Reshaping a minibinder against a RimI-like acetylase

The starting design is a 94-residue minibinder that lays one strand along a strand of its target, with neighbouring side chains resting on a helix. The target is a ribosomal protein S18 acetylase RimI-like enzyme from Actinoplanes.

Target sequence: MSESDVATVVALAVDVFGPFHEESFRPAVGEEIFANQDAGWRQEYAEQIPRLHAPEEHKHVAVAEIDGRIGGFVAWTVVPAARNGEITHVAVSAASRRTGVGAALCEHAFALLKQAGAEVVTIGTGGDGFHAPARDLYASLGCTPFPVVTYYRRL

Starting design: GETLTFNFPNLIIYRPKGSDGDPDDDEVIRIRGSILRIPVDGEFEYIIRVRGKEVIIDIDPENVEYDEDGTIRVVAYVDDDDDRFKLILELRRR

Backbone model:
């Protein structure tokens, strides 16, 4: 990812993940928990995405262009001493879905993770309805699922 | 050992959109970005799956051809009954 890509990748992330925040998470946890936990999600993408590509810190972003336009990205981290890593973000635009771009982005990250010495990669996603396509993608790539649940409670 | 550093590993996929061999119908997908480090005496194995077919590209820095600017370029073809894909992996030297 180059500096000139950043604004486009931010916009892509907001478009792809915004419905999770506003249409899945917010209704599920209610307004008070949402206000405390996630109300700033749009600004958080704008602040965090520019920091995802820092190769000197073992943080990487690759972008997918379809006919010269960015249609997706993958972000990952490597922990060389532990011989593992994590794919932290995978996003594919609505226009580019069902074209194999998501799988290609993940396989690209797998190859670079392996070359950096990782023997295992972790990919987190949600168990909710919004994340069903991501779960299907990771299963098709041979990933082993282990479900976890996060509970929220007002005090 | 010495380690080679490459900027902007690029995978370029030429994917036919149409079935009648019209070259204007080809779709170009480019995956670009990040840094790749390979020990000079090591290997880099790049694996990607296209239409259920596995494509493996192996690069040995001591036994591969470099362009004038130090770029490694590997071309692979995948011929599917329905589609033909051309894949180019470019590793640009840092």
């Amino acid at each position: 990812m180059s500096e000139s890509d950043v604004a486009t990748v931010v916009a892509l992330a907001v478009d792809v993940f915004g419905p999770f925040h506003e249409e899945s998470f917010r209704p599920a946890v209610g307004e008070e928990i949402f206000a405390n936990q996630d109300a700033g999600w749009r600004q958080e993408y704008a602040e965090q995405i520019p920091r995802l590509h820092a190769p000197e810190e073992h943080k990487h972003v690759a972008v997918a262009e379809i006919d010269g336009r960015i249609g997706g990205f993958v972000a990952w981290t490597v922990v060389p001493a532990a011989r593992n890593g994590e794919i932290t973000h995978v996003a594919v635009s609505a226009a580019s879905r069902r074209t194999g771009v998501g799988a290609a982005l993940c396989e690209h990250a797998f190859a670079l993770l392996k070359q950096a010495g990782a023997e295992v990669v972790t990919i987190g996603t949600g168990g909710d309805g919004f994340h069903a396509p991501a779960r299907d993608l990771y299963a098709s790539l041979g990933c082993t699922p282990f479900p976890v649940v996060t509970y929220y409670r007002r005090l | 050992g010495e380690t080679l550093t490459f900027n902007f590993p690029n995978l370029i996929i030429y994917r036919p959109k149409g079935s009648d061999g019209d070259p204007d119908d080809d779709e170009v997908i480019r995956i670009r970005g990040s840094i790749l480090r390979i020990p000079v005496d090591g290997e880099f194995e790049y694996i990607i799956r296209v239409r259920g077919k596995e494509v493996i590209i192996d690069i040995d820095p001591e036994n591969v051809e470099y362009d004038e600017d130090g770029t490694i370029r590997v071309v692979a073809y995948v011929d599917d009954d329905d589609d033909r894909f051309k894949l180019i992996l470019e590793l640009r030297r840092r």

All structures and binding effects here come from computation, and none from measurement.

The backbones of binder Val28, Arg30 and Arg32 hydrogen-bond to target Asp67, Glu65 and Val63, and Arg32 also forms salt bridges with target Asp5 and Glu65. Along the target's helix, binder Ile31 nestles against Ala104, Leu105 and His108, binder Tyr46 meets His108 and Ala111, and binder Leu36 and Phe44 reach Gln115. Each candidate is made from the working design, the best one so far.

1. Against the working design, the I31T/L36A/R94Q variant is predicted to lose heavily on affinity. No reliable pose emerges. Threonine puts a hydroxyl into the largely nonpolar patch that Ile31 fills, and alanine shortens the side chain touching target Gln115, while loop residue Arg94 has no lasting contact to lose. Either of the first two edits could be responsible.

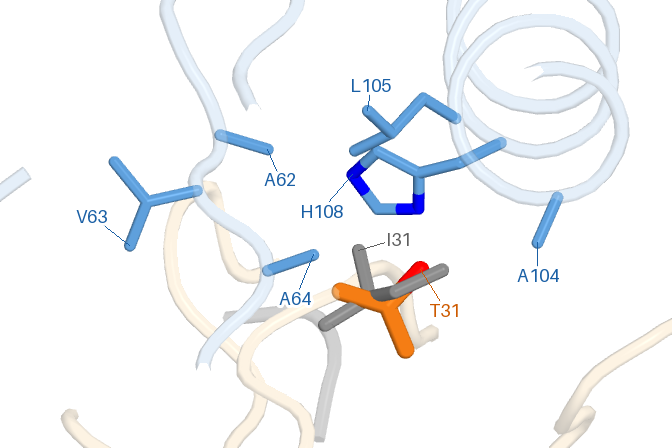
I31T beside target Ala64, Ala104, Leu105 and His108, with the old side chain gray, the new one orange and the target's residues blue. Dashes in these pictures mark polar contacts in a single prediction; some don't hold up in repeat predictions, and the text doesn't count them.

2. The modelled interaction made by the I38Y variant loses much of its strength. The bulkier tyrosine only grazes target Gln115, as the isoleucine does. Contacts appear with target Leu112 and Lys114, but binder Glu27 leaves target Ile66 and Val28 loses its backbone bond to target Asp67. The larger ring may shift the binder and loosen the strand pairing.

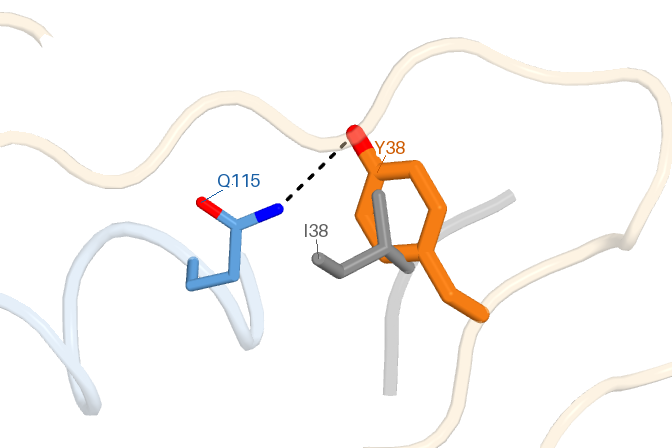
I38Y beside target Gln115.

3. Upon L36R, the complex is predicted to form far less readily. A long, charged side chain replaces the strand leucine lying against target Gln115, and the binder finds no convincing placement. Together with the first candidate, this suggests that leucine's size and nonpolar character suit the position.

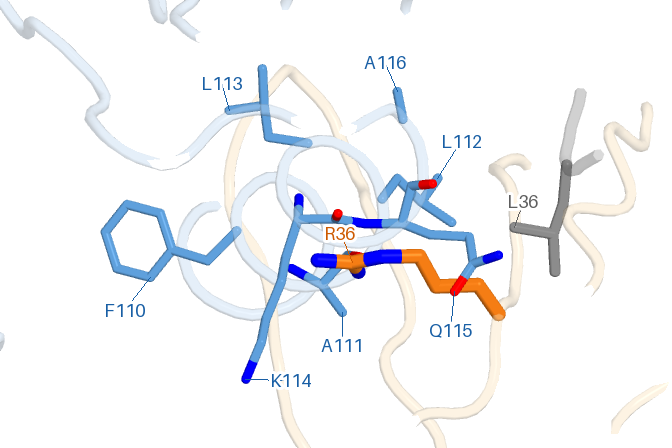
L36R, overlaid on the earlier pose, near target Leu112, Lys114 and Gln115.

4. The E27V/G33S/Y46M variant falls far behind the working design in computed affinity. Valine removes a negative charge near target Asp67, serine restricts a glycine loop skirting target Met1 and Val61, and methionine cannot reproduce Tyr46's hydrogen bond to target His108. With the pose uncertain, these effects cannot be separated.

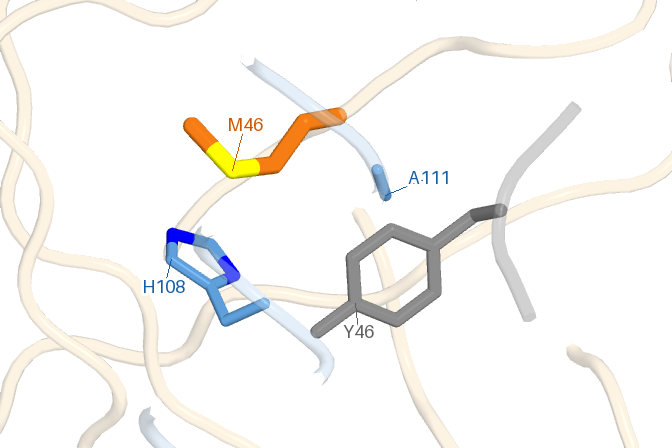
Y46M, overlaid on the earlier pose, with target His108 and Ala111.

5. The interaction made by the R32A/G33Y/E45Y variant is expected to be far weaker. No dependable pose is found. Alanine cannot make Arg32's salt bridges to target Asp5 and Glu65, a plausible cost. However, tyrosines also replace loop Gly33 and strand Glu45, both only lightly in contact, so their bulk may contribute.

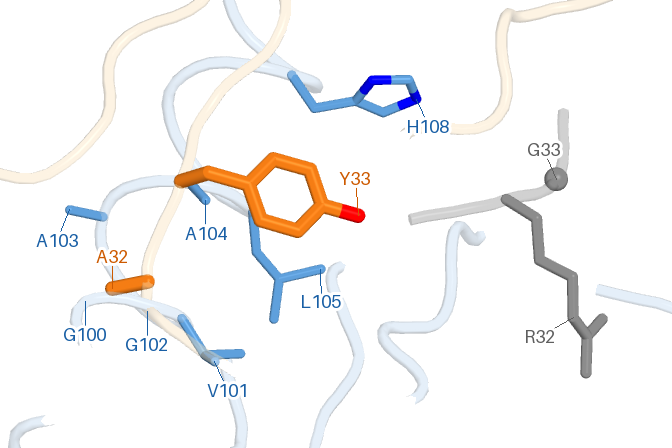
R32A/G33Y, overlaid on the earlier pose, with target Val101, Ala104, Leu105 and His108.

6. Upon Y46M alone, the modelled complex forms more readily. The side chain leaves target His108 and Ala111 for Gln115, and the backbone of binder Glu45 gains a hydrogen bond to Gln115. Contacts with target Thr99 and Ile66 lapse. Flexible methionine may let this strand settle nearer the helix end. The fourth candidate's loss therefore probably involves its other edits. Y46M joins the working design.

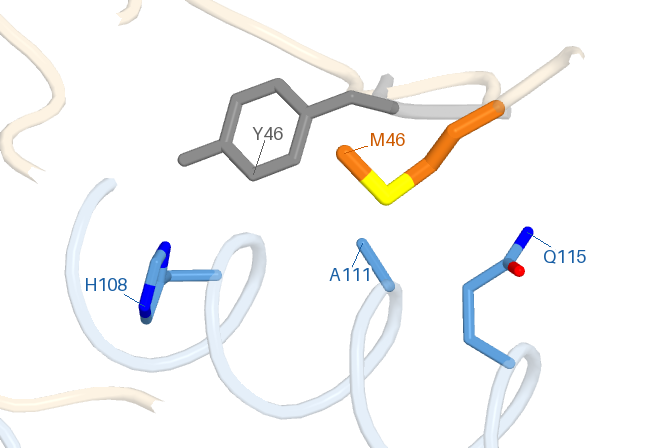
Y46M with target His108, Ala111 and Gln115.

7. Against the new working design, the L11T variant is predicted to lose badly on affinity. It has no trustworthy pose, although Leu11 only brushes target His108. So light a contact hardly explains the result, and the leucine may instead support the binder's own sheet.

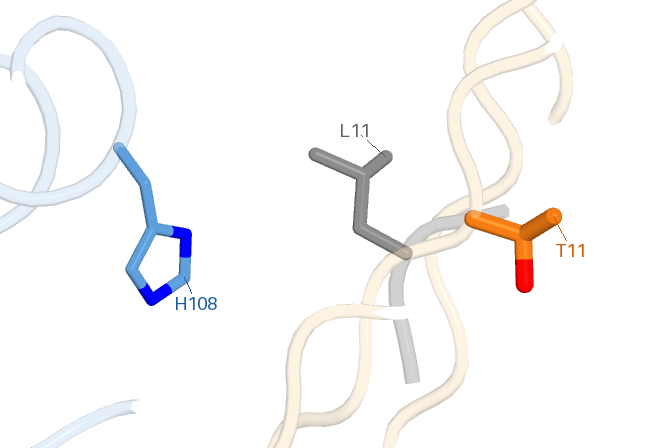
L11T beside target His108.

8. The computed interaction made by the L11K/S34Q/I35L variant weakens sharply. Its placement is unresolved. Lysine puts charge at the sensitive position 11, glutamine lengthens the loop serine that hydrogen-bonds to target His108, and leucine changes the branching of the side chain against target Pro55. Any of these could matter.

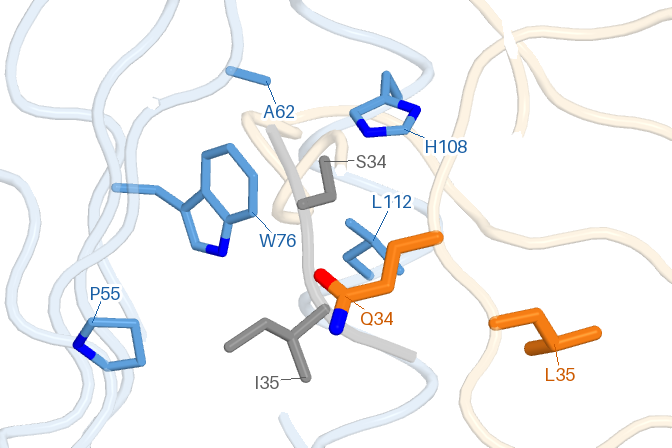
S34Q/I35L, overlaid on the earlier pose, with target Pro55, Trp76 and His108.

9. Upon E27L, the complex is expected to form much less readily. No clear pose remains, yet Glu27 has no persistent target contact in the working design, so contacts offer no explanation. Both nonpolar replacements tried here appear in losing candidates, hinting that this strand position prefers a polar residue.

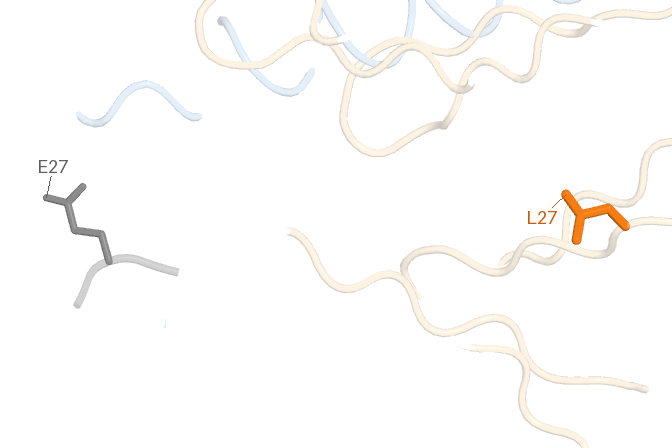
E27L, overlaid on the earlier pose, with no target residue near enough to draw.

10. The V28K/R30W/E45N variant trails the working design widely in predicted affinity. Lys28 stays marginal, and the backbone bonds from positions 30 and 45 survive. Tryptophan, however, loses Arg30's packing against target Glu65, along with a positive charge suited to that acidic neighbour. Binder Met46 also leaves target Gln115 as Leu36 moves onto it. Backbone pairing alone seems insufficient.

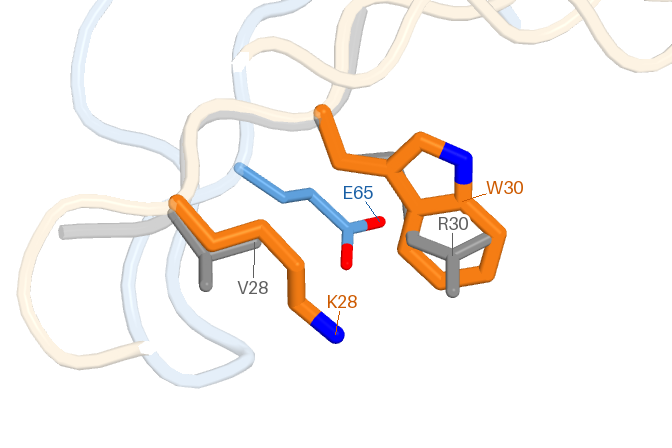
V28K/R30W with target Glu65.

11. The modelled interaction made by the F8M/G33M/R51N variant loses strength. Positions 8 and 51 have no stable contact before or after. Met33 reaches target Ala62, Trp76 and Leu112 but gives up glycine's backbone bond to target Met1, while binder Ile29, Arg30 and Ser34 also lose contacts. The new packing may come at the price of displacing its neighbours.

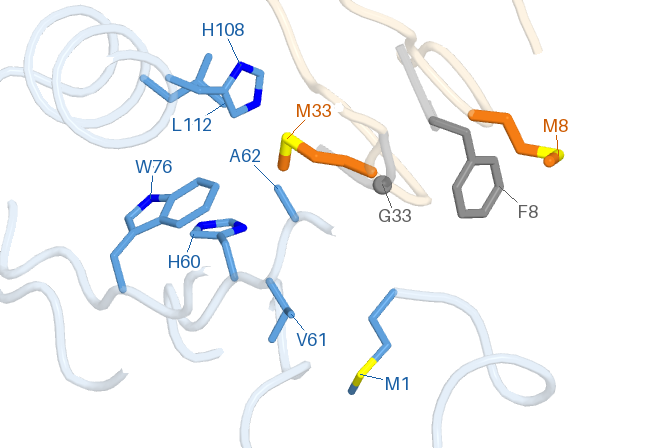
G33M/F8M with target Met1, Ala62, Trp76 and Leu112.

12. Upon L11M/S34H/E45A, the complex is predicted to form far less readily. The pose again becomes uncertain. Histidine is much bulkier than the serine bonded to target His108, whereas alanine could in principle keep position 45's backbone bond. Every candidate replacing Leu11 has now lost, though only L11T isolates that position.

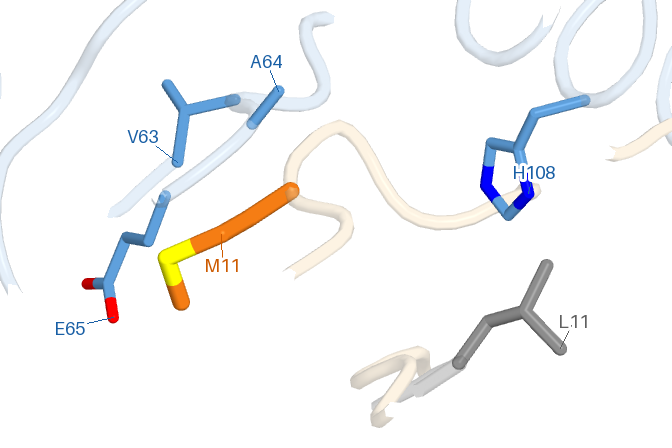
L11M, overlaid on the earlier pose, with target Val63, Ala64, Glu65 and His108.

13. Against the working design, the R49I/P61L/R73K variant wins on computed affinity. Ile49 lies against target Glu107 as the arginine does, and positions 61 and 73 make no regular contact. Binder Phe8 and Met46 now reach target Leu112, and Arg51's backbone bonds to Glu107, although Glu45's bond to Gln115 goes. Strand-favoring isoleucine may seat this region better, but no edit is isolated. All three are carried forward.

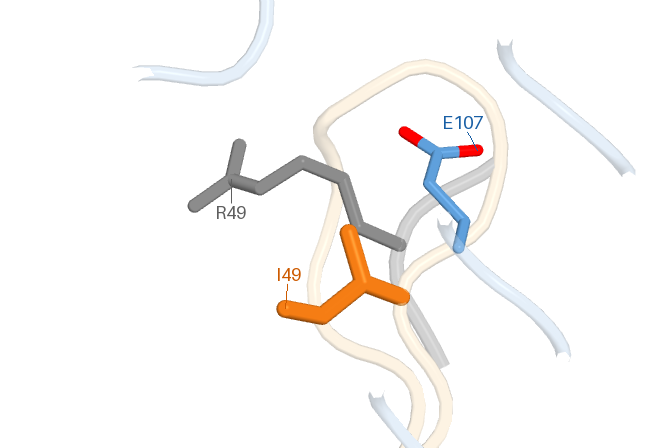
R49I beside target Glu107.

14. The interaction made by the R51N variant is predicted to lose strength. Binder loop residues 51 and 52 both lose their backbone bonds to target Glu107, and Phe8 leaves Leu112, while Glu45 regains its bond to Gln115. Arginine may favor a suitable loop shape or be drawn toward the acidic Glu107. The same edit may have contributed to the eleventh candidate's loss.

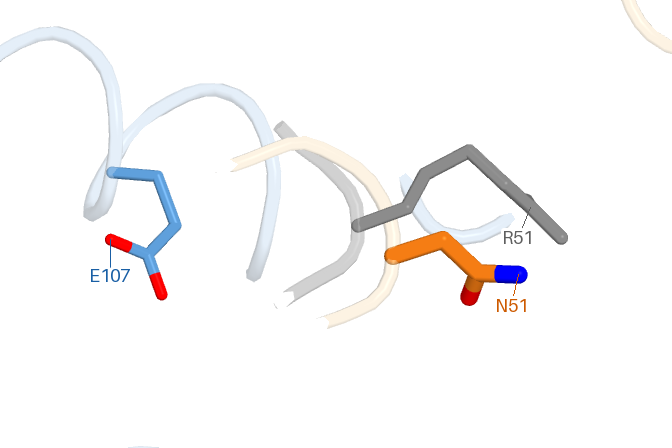
R51N beside target Glu107.

15. Upon F8E/R15T/E45G, the modelled complex forms more readily. Loop position 8 moves from target His108 and Leu112 to Met1, where glutamate packs and hydrogen-bonds to the backbone despite the like charge of nearby Asp5. Gly45 makes a backbone bond to target Gln115, and Thr15 has no steady contact. Binder Ser34 trades His108 for His60 and Ile47 gains Lys114, while Ile31 leaves Ala64 and Gly33 loses its bond to Met1. The gain may reflect this wider reseating, and all three edits are kept.

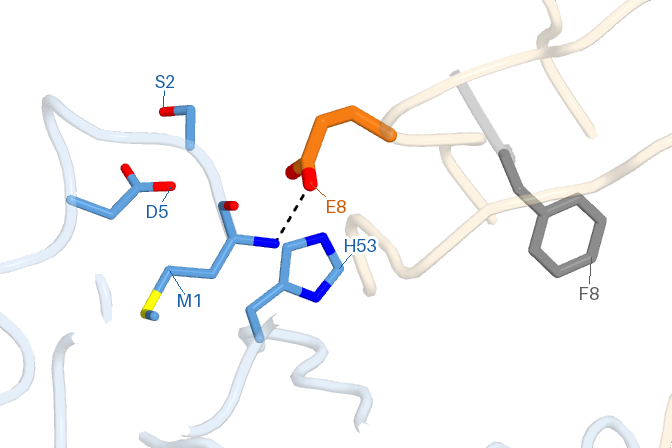
F8E, with the old binder overlaid on the new pose, near target Met1, Ser2, Asp5 and His53.

This last candidate is the best overall, carrying F8E/R15T/E45G/Y46M/R49I/P61L/R73K. Its interface is modelled with confidence, and it is predicted to bind far better than the starting design.

Final design: GETLTFNEPNLIIYTPKGSDGDPDDDEVIRIRGSILRIPVDGEFGMIIIVRGKEVIIDIDLENVEYDEDGTIKVVAYVDDDDDRFKLILELRRR

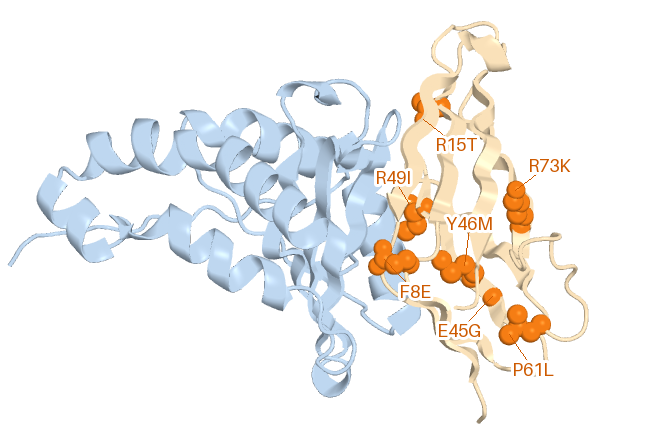
The final complex, with the target pale blue, the binder pale orange and side chains that differ from the start as orange spheres.

The predictions favor a binder that grips both the target's strand and its helix. On the strand, binder positions 30 and 32 pair with the backbones of Glu65 and Val63, and arginine at 32 complements acidic Asp5 and Glu65. On the helix, nonpolar side chains carry the contact: binder Ile29 on Val101, Ile31 on Ala104, Leu105 and His108, Leu11 on His108, and Phe44, Ile47 and Ile49 along the stretch from Glu107 to Gln115. Backbone bonds hold Glu107 from binder positions 51 and 52, and Gln115 from 45 and 47, while binder Glu54 pairs with Lys114. Small Gly33 and Ser34 fit beside target His108 and His60, with Ile35 against Pro55.

Methionine is favored over tyrosine at binder position 46, the only gain traced to a single edit. The predictions argue against threonine at 11, leucine at 27, arginine at 36, tyrosine at 38 and asparagine at 51. Enlarging positions 33 or 34 also looks unfavorable, though it is tested only alongside other edits. Even residues with little or no target contact deserve care, since they may hold the binder in the shape this surface needs.